Q: The target is a Cro/Cl family transcriptional regulator from Gammaproteobacteria: MNDIQRAIHIIGTNRLAKACRVKHPSVNKWGKAGRLPRTEWTGETRYAEVIEQLSEGRVTVKELLRLPHRPPR

The starting binder is a nanobody: QVQLVESGGGLVQAGGSLRLSCAASGAISSIVLMTWFRQAPGKEREFVAAVLWDYGQTTYLPSVKGRFTISRDNAKNTVYLQMSSLKPEDTAVYYCGGRVSSSRYGSEPYYYWGQGTQVTVSS

This is the structural model for those sequences.
Amino acid sequence: MNDIQRAIHIIGTNRLAKACRVKHPSVNKWGKAGRLPRTEWTGETRYAEVIEQLSEGRVTVKELLRLPHRPPR
Amino acid sequence: QVQLVESGGGLVQAGGSLRLSCAASGAISSIVLMTWFRQAPGKEREFVAAVLWDYGQTTYLPSVKGRFTISRDNAKNTVYLQMSSLKPEDTAVYYCGGRVSSSRYGSEPYYYWGQGTQVTVSS
Repeated sequence: MNDIQRAIHIIGTNRLAKACRVKHPSVNKWGKAGRLPRTEWTGETRYAEVIEQLSEGRVTVKELLRLPHRPPR
Repeated sequence: QVQLVESGGGLVQAGGSLRLSCAASGAISSIVLMTWFRQAPGKEREFVAAVLWDYGQTTYLPSVKGRFTISRDNAKNTVYLQMSSLKPEDTAVYYCGGRVSSSRYGSEPYYYWGQGTQVTVSS
């Protein structure tokens, strides 16, 4: 279970989607990909901070911004 | 708090190369992600590249991928942007950004910026 899936498990898809002001498919996509969208890297969005707060620190910003483990290239 | 200082900008002919540096100081252990942005006169600020501080994973603006390389030297707390095959449209002020981790939402800035360094590419 990746860190995004762990956050979704702790928080719930509906609650996470509402707090981030996104649709359920976006949250499910993040969980499947194991990463937040590129806007988190560009500074356009702050989903990681919202998710950390909702998880009560059980999943951190540092964990949420990591990219999935790279498979053999 | 974190301080970021850019350097390495200048004037270069099209097709040339430059290496930008961003030296970080202060509470650097909290840095998670370092970015480069650019802003040309009359345009919106544009993301260029980012690197995850601990893991070295990178992402790029599609138009610069293959021409620009972001890298880090953790021993010197410095991030670099190696720019090659420069084009006049790369002319901009380049800003270094740093995203920090925080357990207290809203208690301090989560994103820090340098003052910028000018890059001018002549045709």

A: All structures and binding effects discussed here are computed predictions, not measurements.

Q: With each chain numbered sequentially, the first mutant has isoleucine in place of the binder's Tyr55, in CDR2, and aspartate in place of Tyr105, in CDR3. What happens?

A: Neither tyrosine has assignable contacts, because the starting design cannot be placed reliably on the target. Predicted affinity is lower. The mutant's placement is also uncertain, so contacts offer no explanation.

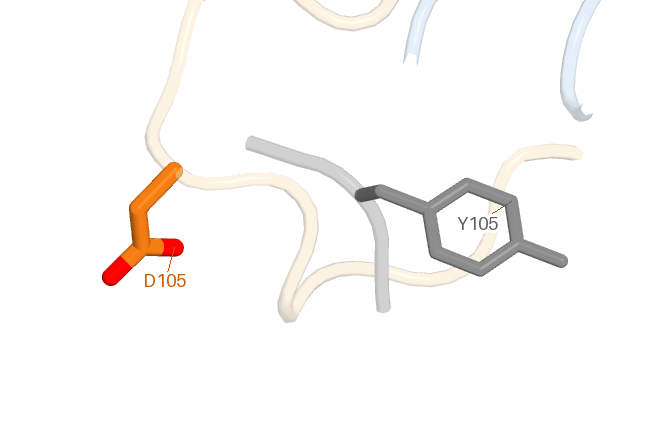
Aspartate in place of Tyr105, with the old binder laid onto the new pose; close-ups show old side chains gray, new ones orange and any nearby target residues blue. Dashes in these pictures mark polar contacts in a single prediction; the text goes by what most predictions agree on, which may be fewer bonds.

Q: What about valine in place of Leu33, in CDR1?

A: Leu33 has no dependable contacts to compare. This mutant is inferior by the score and still lacks a settled binding position, leaving the starting sequence as the working design.

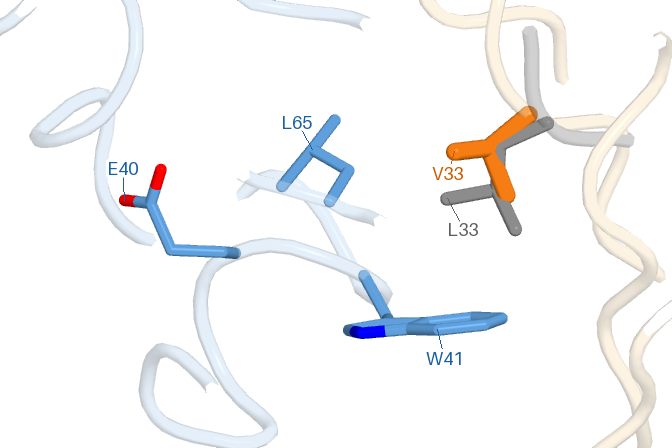
Valine in place of Leu33, with target Glu40, Trp41 and Leu65.

Q: And asparagine in place of Leu52, in CDR2?

A: The leucine's partners are likewise unknown. Predicted affinity is higher, and this becomes the working design. The binder now has a defined position, with Asn52 hydrogen-bonding to the backbone of target Leu65. An amide side chain can make that bond and leucine's cannot, which may help anchor the loop.

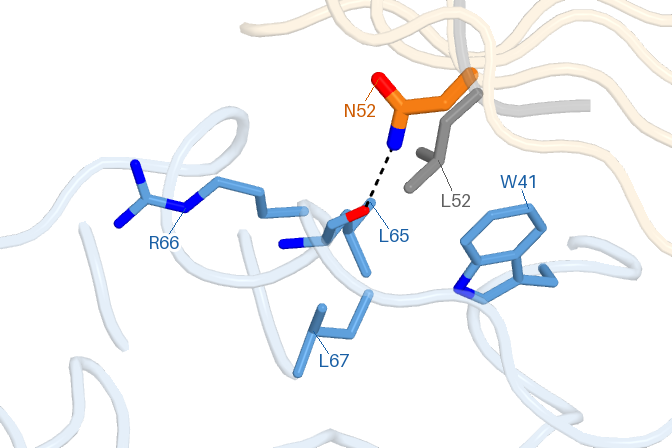
Asparagine in place of Leu52, with target Trp41, Leu65, Arg66 and Leu67.

Q: How does isoleucine in place of Leu33 fare alongside glycine in place of Arg99, in CDR3?

A: Leu33 now rests against target Trp41. Arg99 forms salt bridges with target Glu40 and Glu49, hydrogen-bonds to the Glu40 backbone, and lies against Glu40 and Leu65. The mutant is far inferior by the score and has no reliable placement. Losing the charge pairing plausibly hurts, but the two replacements cannot be separated.

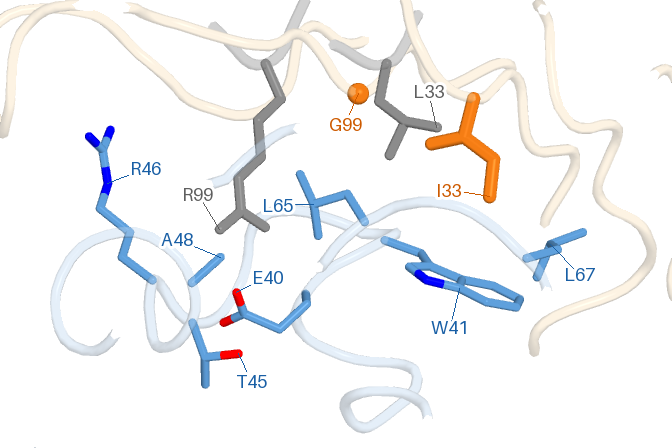
Glycine in place of Arg99 and isoleucine in place of Leu33, with target residues including Glu40, Trp41 and Leu65.

Q: What does leucine in place of Val100 do?

A: This CDR3 valine only grazes target Glu49. Predicted affinity is about the same, so valine stays. Leucine finds no consistent partner, and binder Tyr105 loses contact with target Gln53. Position 100 seems peripheral.

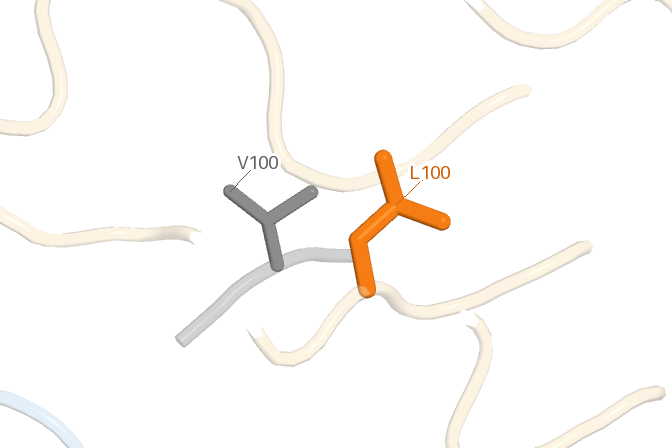
Leucine in place of Val100, with no target residue close enough to draw.

Q: And glutamate in place of Leu33?

A: The leucine lies against target Trp41. Predicted affinity is much lower, and the binder's position becomes uncertain. A charged carboxylate is probably a poor substitute for hydrocarbon beside that aromatic ring.

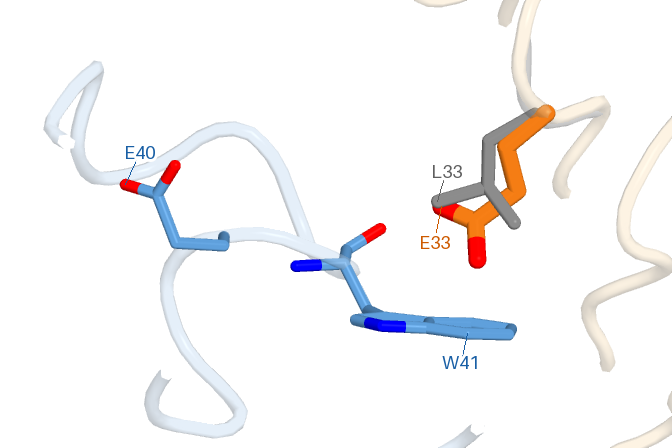
Glutamate in place of Leu33, laid onto the earlier pose, with target Glu40 and Trp41.

Q: What about tyrosine in place of Ser29, in CDR1?

A: Ser29 hydrogen-bonds through its backbone to target Lys62. The mutant is roughly level by the score and is not kept. The bond persists, though binder Tyr105 loses contact with target Gln53. A backbone bond needs no particular side chain, which probably explains the tolerance.

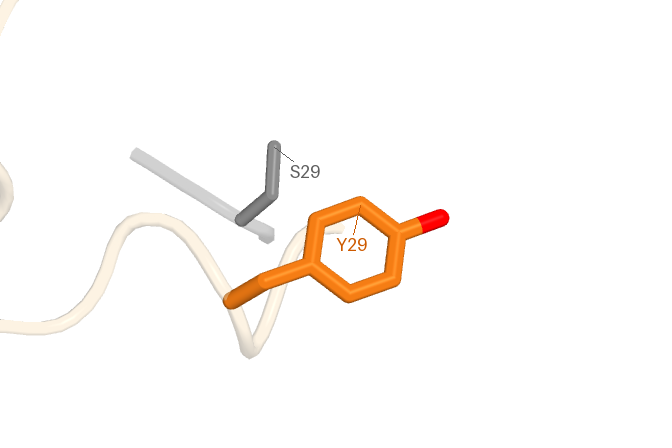
Tyrosine in place of Ser29, with no target residue close enough to draw.

Q: Suppose there is isoleucine in place of Gln57, in CDR2, and lysine in place of Tyr110, in CDR3?

A: Gln57 brushes target Arg66, Leu67 and Pro68, while Tyr110 hydrogen-bonds to the backbone of target Gly43 and leans on Arg46. Predicted affinity is far lower, with no dependable binding position. Lysine might be repelled by target Arg46, but either replacement could be responsible.

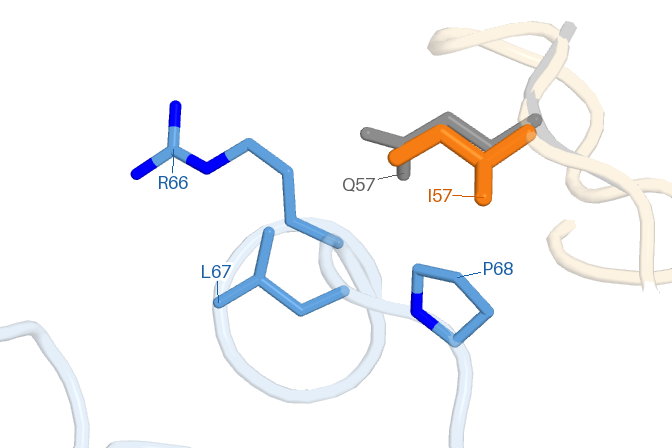
Isoleucine in place of Gln57, laid onto the earlier pose, with target Arg66, Leu67 and Pro68.

Q: What comes of asparagine in place of Arg99?

A: Arg99 pairs with target Glu40 and Glu49 and touches Leu65. The mutant is inferior by the score and cannot be placed with confidence. Short, neutral asparagine presumably lacks the reach and charge to engage both glutamates.

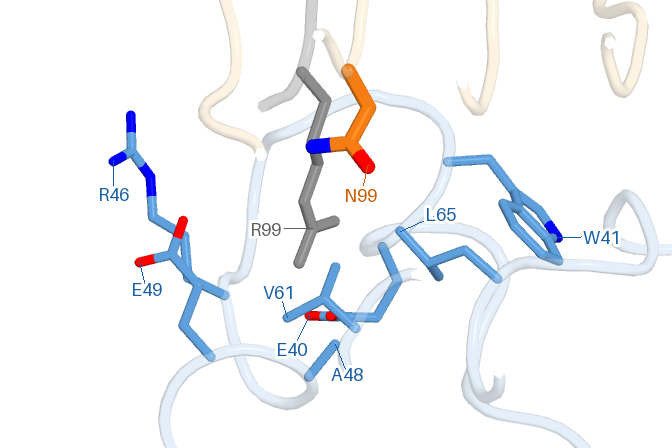
Asparagine in place of Arg99, with target residues including Glu40, Glu49 and Leu65.

Q: How about methionine in place of Thr59, in CDR2, with tryptophan in place of Tyr110?

A: Thr59 touches target Trp41, and Tyr110 engages target Gly43 and Arg46. This mutant is far superior by the score, and both replacements enter the working design. Met59 reaches target Trp41 and Leu67, while Trp110 covers Gly43 and Arg46 without tyrosine's hydrogen bond. Binder Tyr105 gains contact with target Glu49, and Asn52 loses its bond to target Leu65. Broader nonpolar contact may outweigh the lost bonds, though this mutant isolates neither replacement.

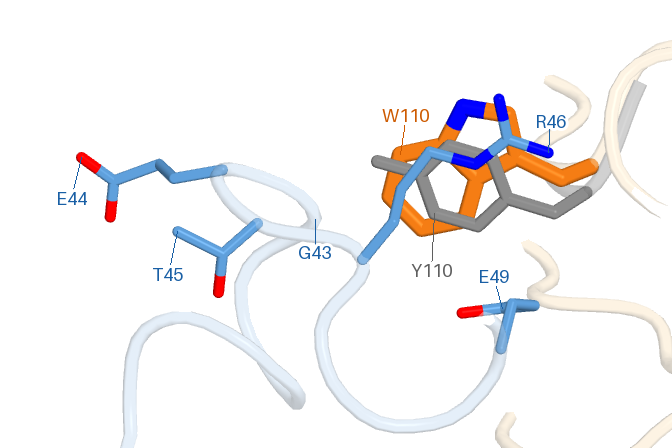
Tryptophan in place of Tyr110, with target residues including Gly43 and Arg46.

Q: And aspartate in place of Met59, with glutamine in place of Arg99?

A: Met59 lies against target Trp41 and Leu67, and Arg99 bridges target Glu40 and Glu49. Predicted affinity is lower. Asp59 keeps the Trp41 contact and forms a salt bridge with target Arg38, but Gln99 merely skims the target. Binder Tyr105 and Tyr111 also lose contacts. The new charge pair apparently cannot make up for these losses.

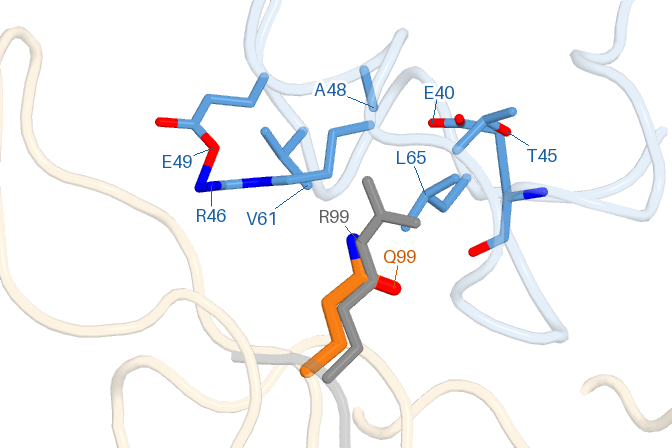
Glutamine in place of Arg99, with target residues including Glu40, Glu49, Val61 and Leu65.

Q: What does aspartate in place of Asn52 do?

A: Asn52 now sits against target Trp41. By the score, the mutant is far inferior. Asp52 touches target Leu67 and hydrogen-bonds to its backbone, while binder Gln57 loses its own bond there. Although binder Leu33 and Met59 gain contacts, a charge in these largely nonpolar surroundings is probably costlier than a neutral amide.

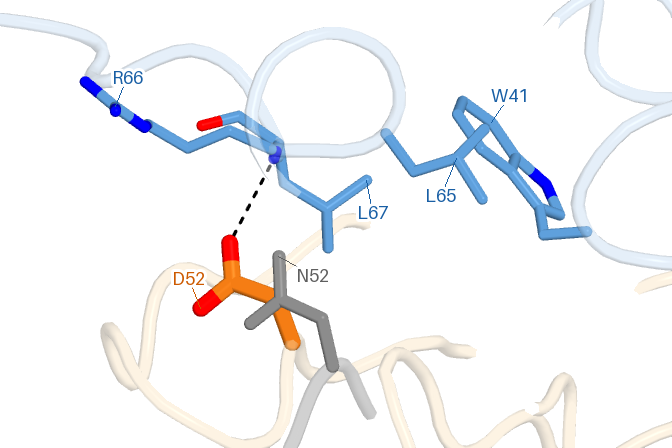
Aspartate in place of Asn52, with target Trp41, Leu65, Arg66 and Leu67.

Q: What about threonine in place of Ser101, in CDR3?

A: Ser101 just reaches target Lys62. Predicted affinity is higher, so Thr101 joins the working design. It lightly touches target Val61 and Lys62, while binder Tyr111 loses contact with target Gly43. The added methyl may suit Val61, but such faint contacts explain little.

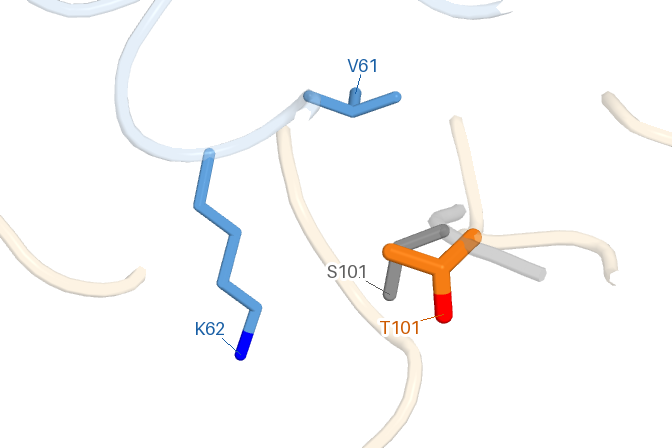
Threonine in place of Ser101, with target Val61 and Lys62.

Q: What happens with threonine in place of Met59 and tyrosine in place of Trp110?

A: Met59 now rests on target Arg38 and Trp41, and Trp110 on target Gly43 and Arg46. With both original residues back, predicted affinity is much lower. Thr59 keeps only Trp41, and Tyr110 meets target Arg46 and Glu49. Despite gains elsewhere, binder Val32 leaves target Val61, and the backbone of binder Tyr60 loses its bond to target Arg38. The larger pair seems to seat the binder better.

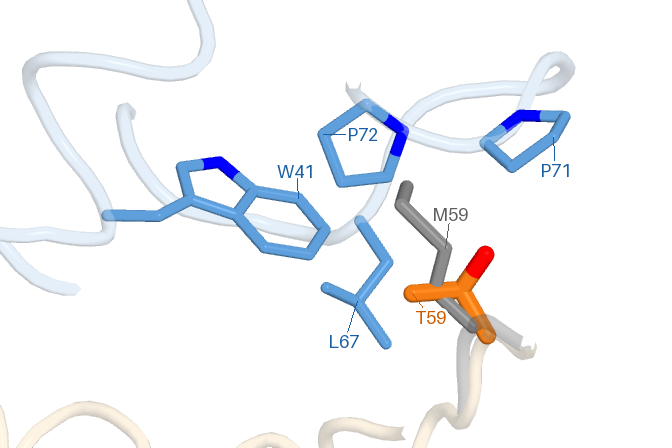
Threonine in place of Met59, with the old binder laid onto the new pose, beside target Trp41, Leu67, Pro71 and Pro72.

Q: And phenylalanine in place of Leu33?

A: Leu33 still contacts target Trp41. The mutant is inferior by the score. Phenylalanine keeps that contact and CDR3 gains hydrogen bonds, but binder Val32 and Asn52 part from target Val61 and Trp41, respectively. Since valine also fares worse, this spot probably favors leucine's size and shape as well as its nonpolar character.

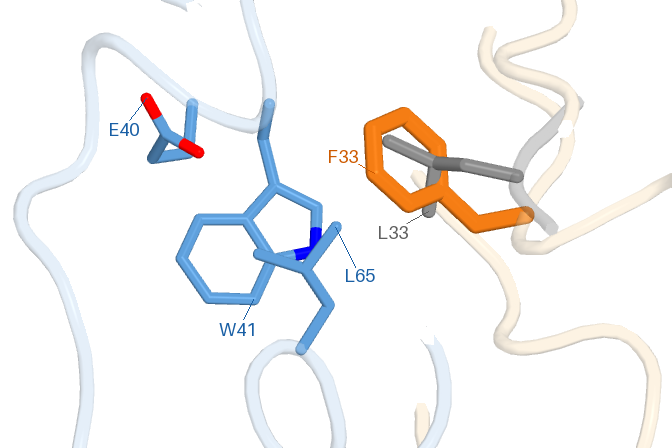
Phenylalanine in place of Leu33, with target Glu40, Trp41 and Leu65.

Q: What does threonine in place of Met59 do alone?

A: Methionine spans target Arg38 and Trp41. Predicted affinity is far lower. Thr59 touches target Pro68 instead, and other contacts rearrange, with binder Gln57 losing its bond to target Leu67. This isolates the value of Met59, whose long, flexible side chain probably fits against Trp41 as short, branched threonine cannot.

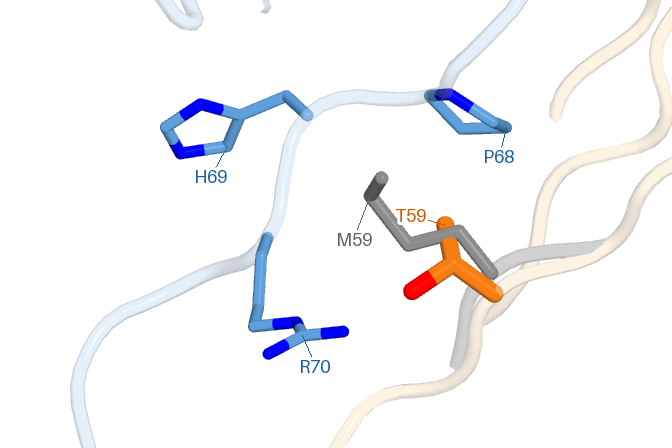
Threonine in place of Met59, with the old binder laid onto the new pose, beside target Pro68, His69 and Arg70.

Q: How does isoleucine in place of Val100 fare?

A: Valine makes glancing contact with target Glu49. Predicted affinity is essentially unchanged, and the working design stays. Isoleucine's contact is equally faint, though binder Thr101 and Tyr111 settle against target Lys62 and Gly43. As with leucine, extra hydrocarbon here seems to find little to cover.

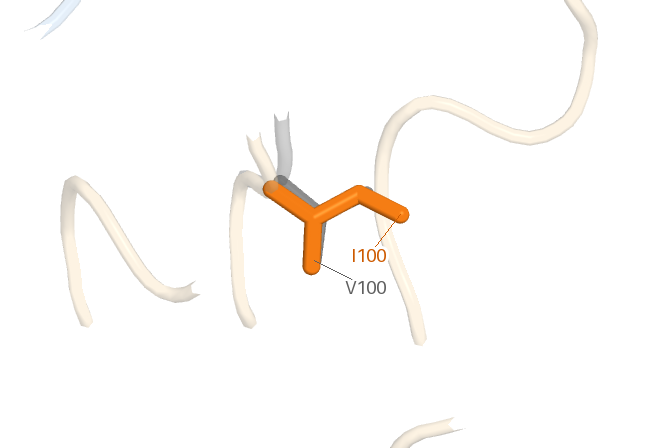
Isoleucine in place of Val100, with no target residue close enough to draw.

Q: And asparagine in place of Gln57?

A: Gln57 lies along target Arg66 and Leu67 and hydrogen-bonds to the Leu67 backbone. This one is inferior by the score. Asparagine keeps both neighbors but loses the bond, and binder Asn52, Tyr60 and Tyr105 lose contacts too. One carbon shorter, its amide probably cannot reach the backbone.

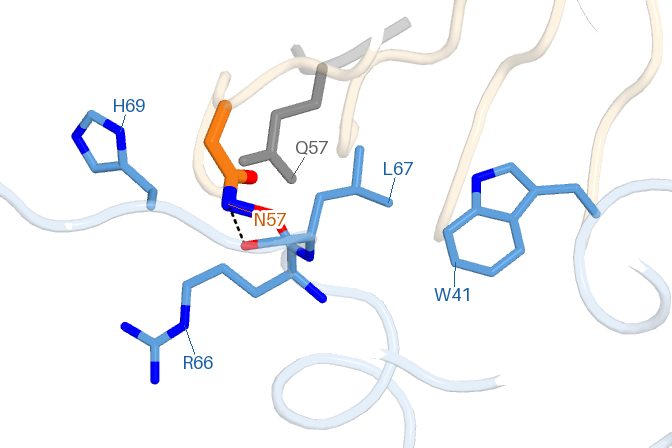
Asparagine in place of Gln57, with target Trp41, Arg66, Leu67 and His69.

Q: What about tryptophan in place of both Tyr55 and Tyr111?

A: Tyr55 leans on target Arg66, while Tyr111, in CDR3, has no consistent partner. Predicted affinity is higher, and both replacements are kept. Trp55 spans target Lys62 and Arg66, Trp111 covers target Thr42 and Gly43, and binder Thr101 settles onto target Val61. The larger rings probably bury more surface, though their separate contributions are unknown.

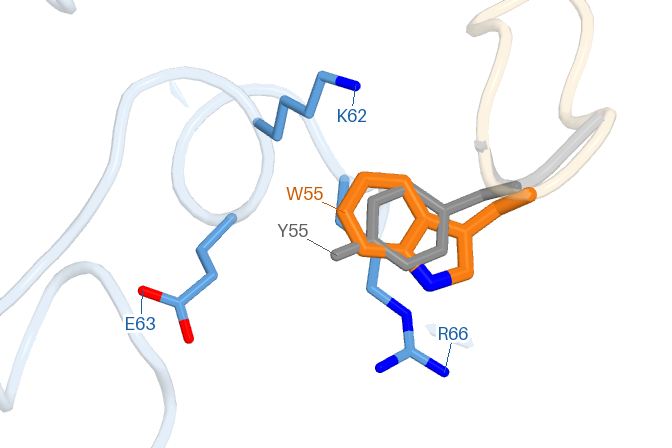
Tryptophan in place of Tyr55, with target Lys62, Glu63 and Arg66.

Q: Which design is best overall?

A: That last mutant, carrying Asn52, Trp55, Met59, Thr101, Trp110 and Trp111, is far superior to the start by the score and has a confidently predicted interface: QVQLVESGGGLVQAGGSLRLSCAASGAISSIVLMTWFRQAPGKEREFVAAVNWDWGQTMYLPSVKGRFTISRDNAKNTVYLQMSSLKPEDTAVYYCGGRVTSSRYGSEPWWYWGQGTQVTVSS

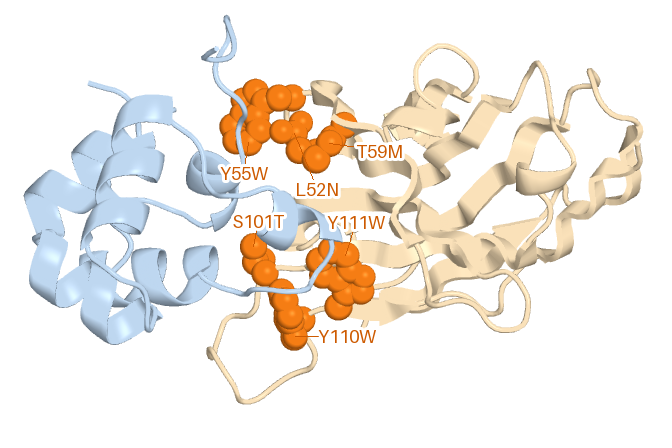
The final complex, with the target pale blue, the binder pale orange and side chains that differ from the start as orange spheres.

Q: What does this target want from a binder?

A: The predictions favor well-fitted nonpolar side chains around target Trp41, namely leucine at binder position 33 and methionine at 59, plus arginine at 99 to pair with target Glu40 and Glu49. Neutral amides suit the target's backbone, with Asn52 bonding to Leu65 and the longer Gln57 to Leu67. Threonine is favored at 101. Tryptophans at 55, 110 and 111 add contact surface, though each is supported only by paired replacements. Positions 29 and 100 tolerate the replacements tried without benefit.

The predictions disfavor negative charge at 33 or 52, a smaller or bulkier residue at 33, shorter side chains at 57 or 59, and giving up the arginine at 99.